# Variants of a minibinder against a PadR family regulator

The target is a PadR family transcriptional regulator from Actinomycetes.

Target sequence: MKRALLPYLVLRQLQEEPAHGYLILARLEQLGVHGVKSGTLYPLLRSMEENGEVTSHWQTADSGPARKVFQLSDQGIAAIELLTEWFSDLDFTEQDEERA

Starting binder sequence: SIVEKAKKMFKLLIEAAPKPEELAEELEANGLGEYLRPLREHGDDPDVPVYYMTYGFMLFFVAYAGELTPEDKEEIKRLFVEAIEKANRKLAAQ

Here is the predicted structure of the unmutated complex.
Amino acid sequence: MKRALLPYLVLRQLQEEPAHGYLILARLEQLGVHGVKSGTLYPLLRSMEENGEVTSHWQTADSGPARKVFQLSDQGIAAIELLTEWFSDLDFTEQDEERA
Amino acid sequence: SIVEKAKKMFKLLIEAAPKPEELAEELEANGLGEYLRPLREHGDDPDVPVYYMTYGFMLFFVAYAGELTPEDKEEIKRLFVEAIEKANRKLAAQ
């Protein structure tokens, strides 16, 4: 179930804080979305950049190569706020619905 | 009109998800070809088409949200959840 909502979950992660791709992958695992590969995540993030929901910048590191950090644009913030409000009474983890 | 377009997109999600070529053609016909770029890079991964279809719908909803009545939003939300459930049943990673 959550796997089908990957694009929404990625935007939700960036709403909480800017992140590089590795952190996004780790957060998805914490949400129970297992097995998302960087080969899936990075093309998705690129589409979000091209569509204007996400921007990125290179963050200089003390050692090693700079890392690309993703963050929501103003358009992306507006989008995820709207989507969150729209979905406010939905449970995207429908497997947990009606467990009594 | 807008609700009818949303229904069309949901049918694409449900019926075309296992047929990436047909999904790509329908998305391009509806002005959503930008969402196909990662599909072309990843080939036959059954999860990727569903991800980009749901992303495409989210962009569609955001673009038209200001034109939707509260009743339209509720109907579209219900249809979206139904489409995700059906697409999720088709995903091999269930």

All structures and binding outcomes here are computed predictions, not measurements.

## 1. How does L59S+F61I compare with the starting binder?

Prediction: The pair is predicted to strengthen binding, and this variant becomes the incumbent, the design on which further changes are made. Both positions lie in binder helix 4. L59 rests against target N51, whereas S59 has no lasting partner. I61 keeps the phenylalanine's contacts with target L83 and W86 and adds F87.

Packing around target W86 also shifts: binder A65, L68 and K73 move against it as F57 and F80 let go. The smaller isoleucine may let this hydrophobic patch settle differently, but neither change is tested alone.

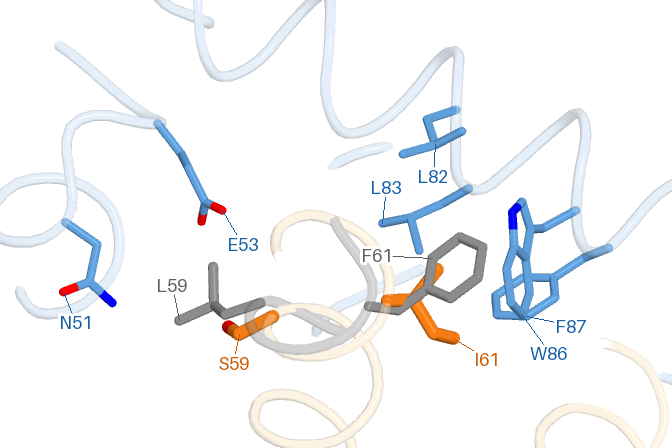
L59S+F61I, with old side chains in gray, new ones in orange, and target residues, including N51, L83, W86 and F87, in blue. The close-ups each come from a single predicted structure, whose polar contacts are dashed; only those that persist from model to model count as bonds in the text.

## 2. What does S59R do?

Prediction: Computed binding stays about level, so serine remains. Arginine reaches from helix 4 to target N51 and forms a salt bridge with E53, where serine makes no steady contact. The cost of desolvating and ordering a long, charged side chain may cancel that attraction.

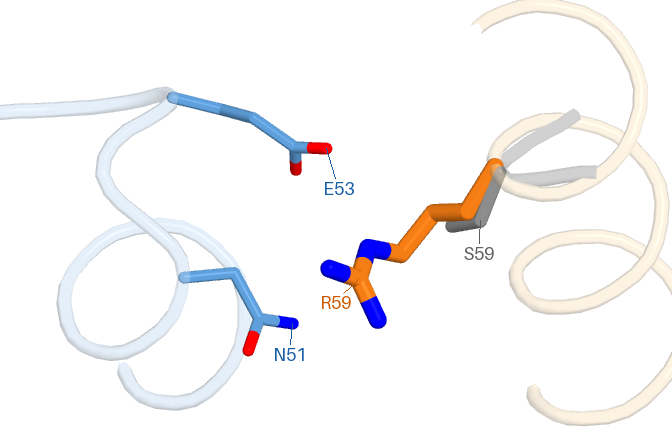
S59R beside target N51 and E53.

## 3. How does A65R fare?

Prediction: This variant scores about the same as the incumbent and is not kept. A65, in helix 4, touches target L82 and W86, while arginine touches only L82. Elsewhere, binder F57 picks up target W86 and binder I84 loses target L5, among other shifts that may balance out.

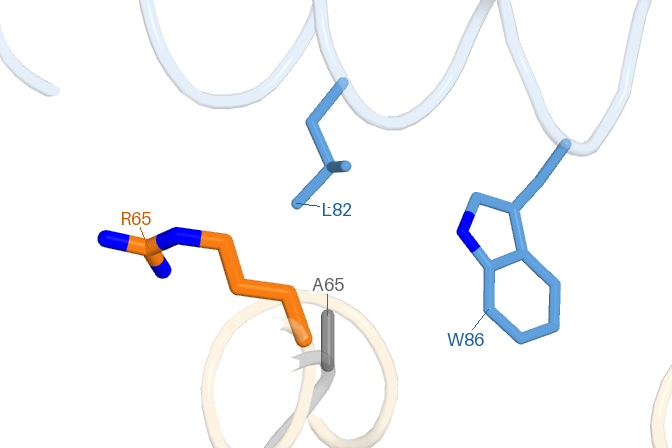
A65R with target L82 and W86.

## 4. What is the effect of H42F+Y51E?

Prediction: The predicted effect is negative, and both changes are dropped. At position 42 in helix 3, either ring lies against target P43. In helix 4, E51 gains a salt bridge to target R3 and stays against L6, but lacks the tyrosine's contact with T40. A charge pair may be a poor substitute for a broad aromatic surface, although H42F could also be responsible.

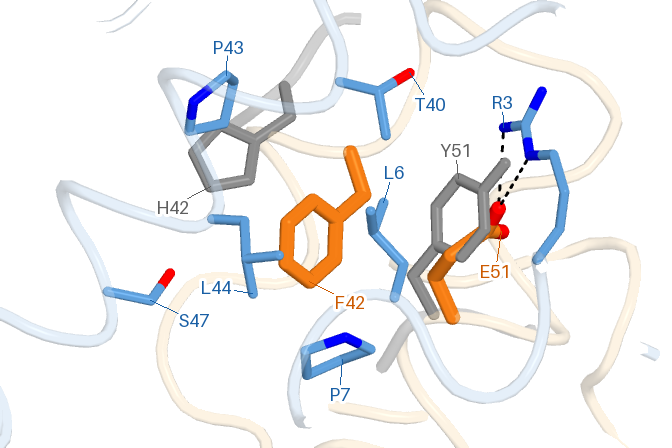
H42F+Y51E among target residues including R3, L6, T40 and P43.

## 5. What happens with I61K?

Prediction: Computed binding goes down sharply, so isoleucine stays. From helix 4, I61 fits against target L83, W86 and F87. The lysine variant cannot be placed reliably on the target, leaving no new contacts to interpret. A likely cause is the penalty for bringing a charge into a hydrophobic patch.

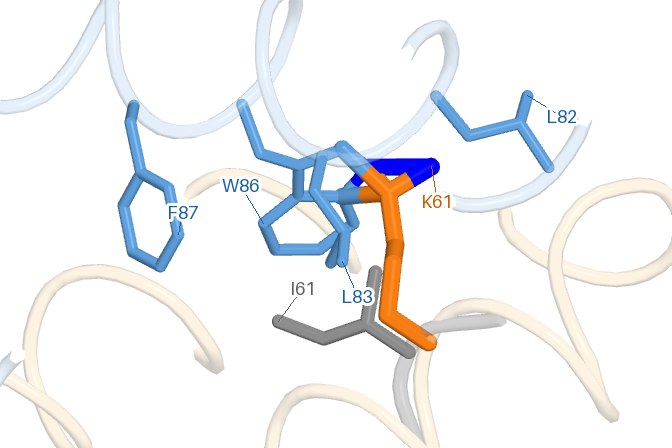
I61K with target L82, L83, W86 and F87.

## 6. How does I84V compare?

Prediction: The predicted effect is neutral, and the incumbent keeps I84. This helix 5 residue meets target K2, A4 and L5. The shorter valine retains only L5, while binder T54 gains packing against target A4. The site appears to tolerate a slightly smaller hydrophobic side chain.

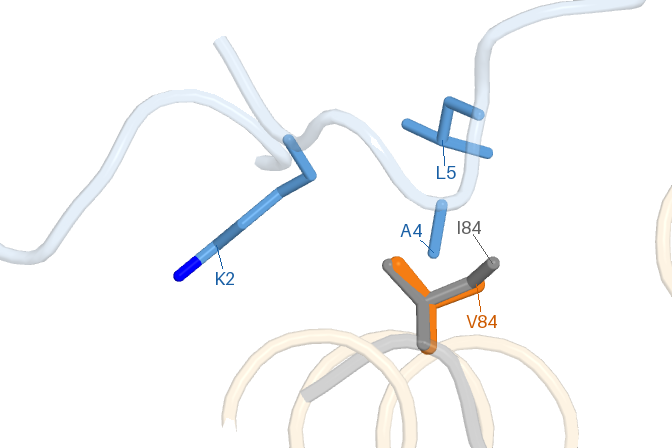
I84V near target K2, A4 and L5.

## 7. What comes of P38L?

Prediction: The change is predicted to stabilize the complex and is carried forward. Proline, in helix 3, only grazes target S47, whereas leucine sits against P43. Binder E34 gains a salt bridge to target R46, although binder R37 also nears that positive charge and binder H42 leaves target P43. Leucine may help both by covering a nonpolar ring and by restoring the backbone NH that proline denies a helix.

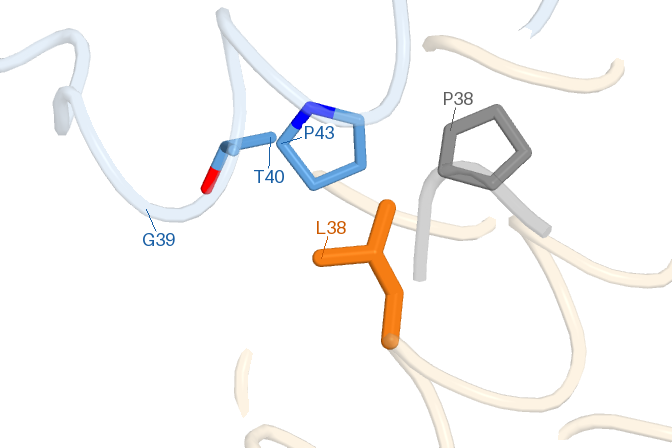
P38L with target G39, T40 and P43, the old binder overlaid on the new pose.

## 8. What does K77N do to the complex?

Prediction: It is predicted to destabilize the complex, so lysine is retained. K77, in helix 5, lies along target W86 and forms a salt bridge with D89. Asparagine hydrogen-bonds to W86 and touches both it and L90, but gives up the salt bridge. The charge pair seems to be worth more than these replacements.

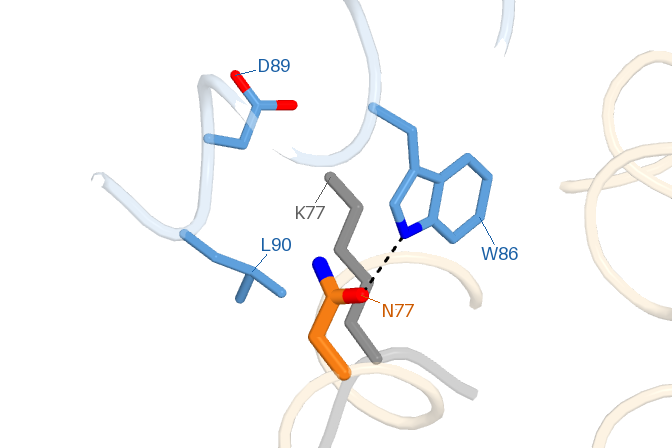
K77N alongside target W86, D89 and L90.

## 9. Where does R37P+T54G rank?

Prediction: It scores far below the incumbent and is set aside. T54, in helix 4, hydrogen-bonds to the backbone of target A4 and nestles against L5, P7 and F87. Glycine hardly reaches A4 and P7.

In helix 3, P37 removes a positive charge near target R46 but merely brushes S47 and E50. Binder E34 also loses its bridge to target R46, and binder L38 comes off target P43. Lost threonine contacts and helix disruption by proline or glycine are both plausible causes, which this variant cannot separate.

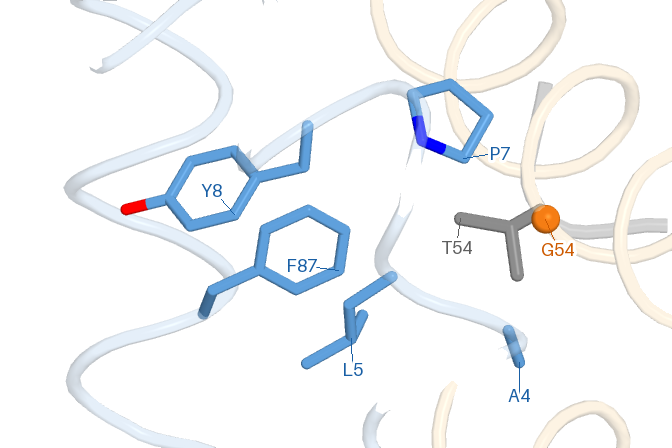
T54G with target A4, L5, P7, Y8 and F87.

## 10. How does L38F fare?

Prediction: Computed binding is essentially unchanged, and leucine stays. Both side chains reach from helix 3 to target P43. Nearby, binder E34 trades its salt bridge with target R46 for a hydrogen bond to N51. The aromatic ring appears to offer little beyond what leucine supplies.

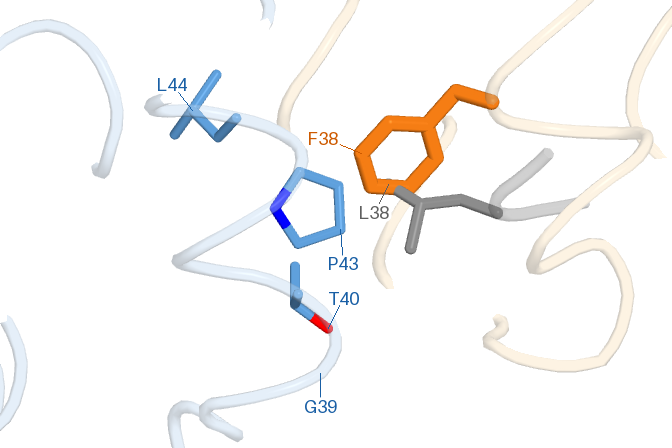
L38F near target G39, T40, P43 and L44.

## 11. What is the effect of T54F?

Prediction: The change is predicted to weaken binding greatly, so threonine remains. Phenylalanine spreads from helix 4 across target A4, L5, P7, Y8 and F87, but has no hydroxyl for the hydrogen bond to the A4 backbone. Binder M58 loses target F87, and binder F80 loses target L90. The ring probably crowds its neighbors as well as removing a polar anchor.

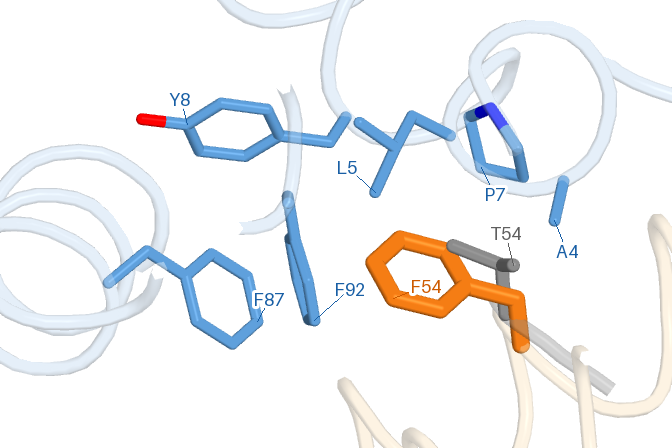
T54F among target residues including A4, L5, P7, Y8 and F87.

## 12. What happens with E34D+V62L?

Prediction: The pair scores roughly level with the incumbent, and neither change is adopted. In helix 3, D34 exchanges the glutamate's salt bridge to target R46 for a hydrogen bond to N51, while staying near the like-charged E50. In helix 4, L62 meets target A79 and L83, just as valine does. Both conservative changes seem tolerated, though opposing effects could be cancelling.

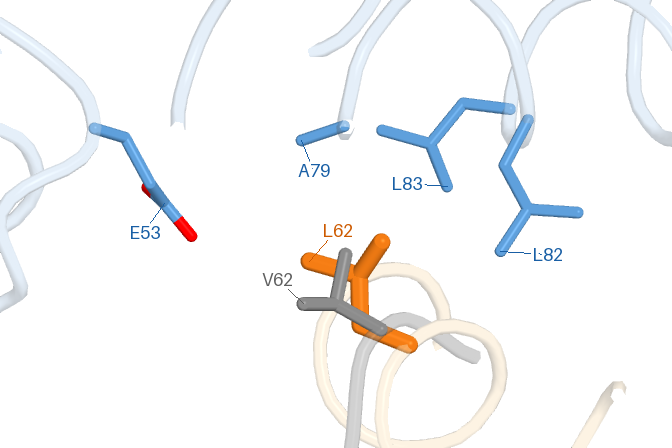
V62L with target E53, A79, L82 and L83.

## 13. How does M58V compare?

Prediction: The predicted effect is strongly negative, and methionine is kept. M58 extends from helix 4 to target P7, Y8, L11, L83 and F87, linking stretches far apart in the target's sequence. Valine reaches only L83, and binder T54, I61 and A65 also lose packing. Hydrophobicity alone seems insufficient at a site that suits a long, flexible side chain.

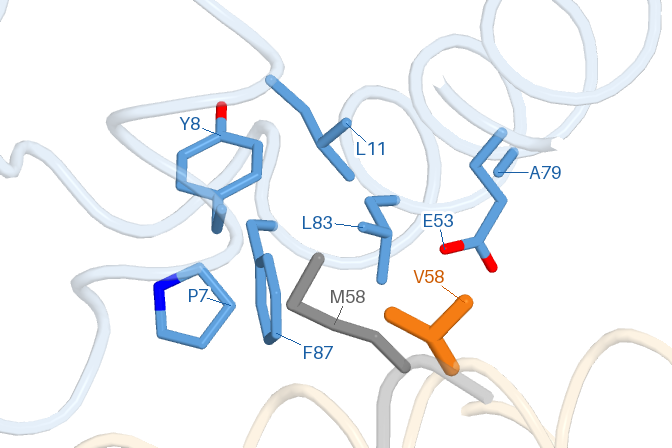
M58V amid target residues including P7, Y8, L11, L83 and F87.

## 14. What does H42A do?

Prediction: Computed binding goes up, making this variant the incumbent. Histidine, in helix 3, only skims target G39, and alanine has no steady partner, so direct contacts do not explain the gain.

Elsewhere, binder V48 meets target T40 and binder I61 regains target F87. Binder E34 switches from target R46 to N51, and binder R37 no longer sits near the like charge of R46. A small, helix-favoring residue may let the surrounding surfaces fit better.

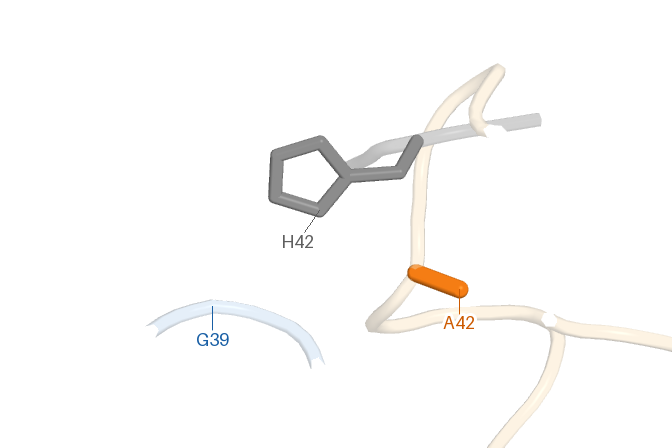
H42A beside target G39.

## 15. What comes of V48A?

Prediction: This variant scores above the incumbent and replaces it. Valine, in helix 4, presses against target T40, which alanine scarcely reaches. Binder Y52 now packs against that threonine, while binder D45 gains target K37 and binder V81 gains target M1. Trimming the side chain may make room for other residues to engage.

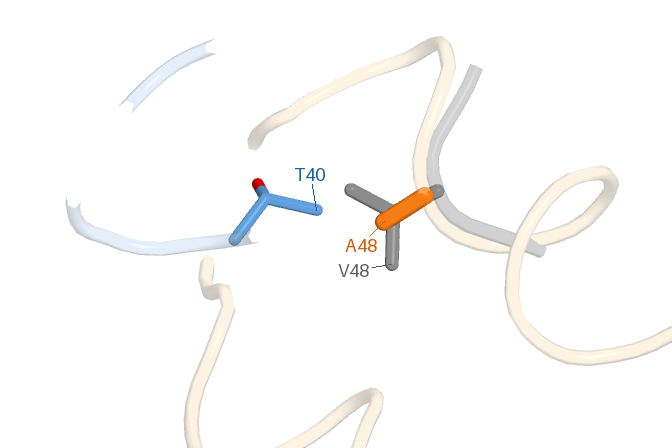
V48A beside target T40.

## 16. How does L38M fare?

Prediction: It is predicted to weaken binding, so L38 stays in helix 3. Methionine keeps the contact with target P43 and adds L44 and S47, so lost packing is not the explanation. Binder E34 comes close to the like-charged target E50. That repulsion, or the cost of ordering a side chain more flexible than leucine or phenylalanine, may outweigh the added reach.

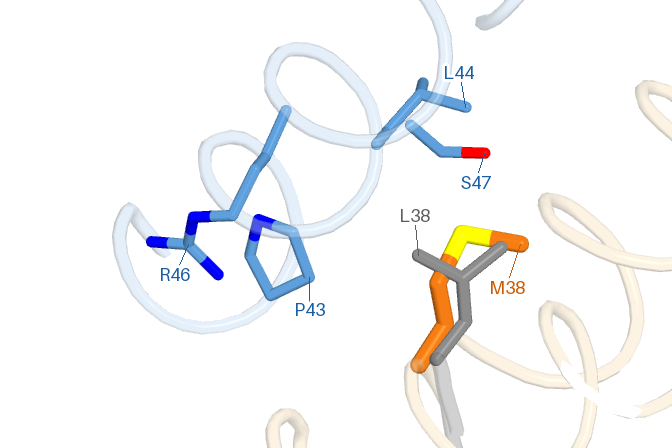
L38M with target P43, L44, R46 and S47.

## 17. What is the effect of D45L+Y51F?

Prediction: Computed binding goes down steeply, and the incumbent stands. D45, in a binder loop, touches target K37 and hydrogen-bonds to T40, whereas leucine makes only glancing contact with T40. In helix 4, F51 stays against target L6 and T40, but loses the tyrosine's hydrogen bond to R3 and its packing with R3 and P7. Each change removes a hydrogen-bonding group, so either or both could account for the drop.

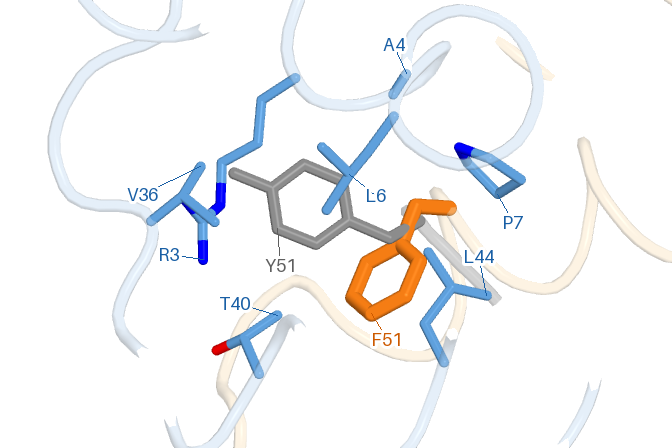
Y51F among target residues including R3, L6, P7 and T40.

## 18. What happens with E41K?

Prediction: The predicted effect is about neutral, and glutamate is retained. Either residue reaches from helix 3 to target P43, but lysine turns a salt bridge with R46 into a meeting of like charges. The contacts do not explain why this costs so little, though screening by water is a possibility.

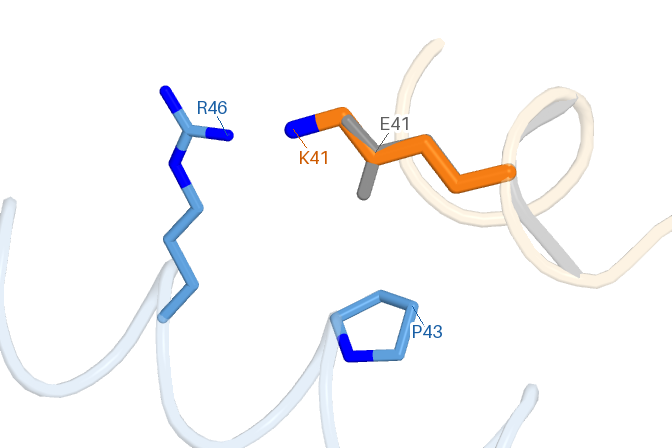
E41K near target P43 and R46.

## Which design ranks highest overall?

Variant 15 does, and it scores far above the starting binder, with a confidently predicted interface. It carries P38L+H42A+V48A+L59S+F61I.

Final binder sequence: SIVEKAKKMFKLLIEAAPKPEELAEELEANGLGEYLRLLREAGDDPDAPVYYMTYGFMSFIVAYAGELTPEDKEEIKRLFVEAIEKANRKLAAQ

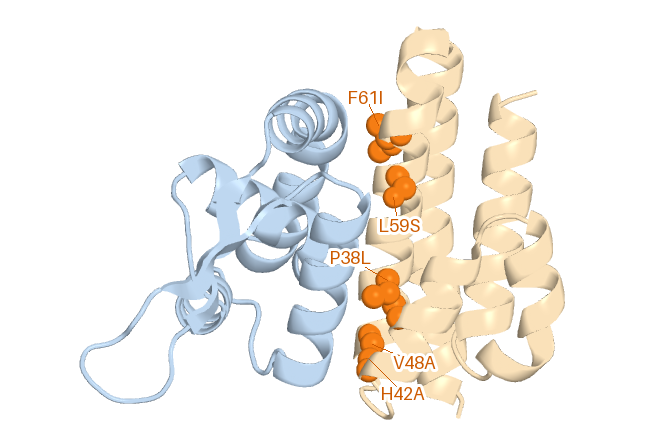
The whole final complex, with the target in pale blue, the binder in pale orange, and side chains that differ from the start as orange spheres.

## What does this target want from a binder?

The predictions favor a hydrophobic center built on binder helix 4. Long, flexible M58 reaches the target patch formed by P7, Y8, L11, L83 and F87, while nonpolar I61 covers target L82, L83, W86 and F87. Position 54 suits threonine, which is compact and hydrogen-bonds to the backbone of target A4. Binder Y55, F57 and F80 also line the modelled interface, though no variant tests them.

Around that center, the predictions favor particular polar partners. Binder K77 pairs with target D89. Binder D45 and Y51 hydrogen-bond to target T40 and R3, respectively, although the case for keeping them rests on paired changes. Salt bridges are not equally useful: adding one at binder position 59 or removing one at 41 leaves computed binding about level.

Facing target G39 to P43, the favored binder residues are leucine at 38, with phenylalanine about equal, and alanine at 42 and 48. The predictions argue against a positive charge at 61, a short branched residue at 58, a bulky ring at 54, asparagine at 77, and proline or methionine at 38. They also disfavor proline at 37 combined with glycine at 54. As T54F and L38M show, a side chain can touch more of the target and still lower computed binding.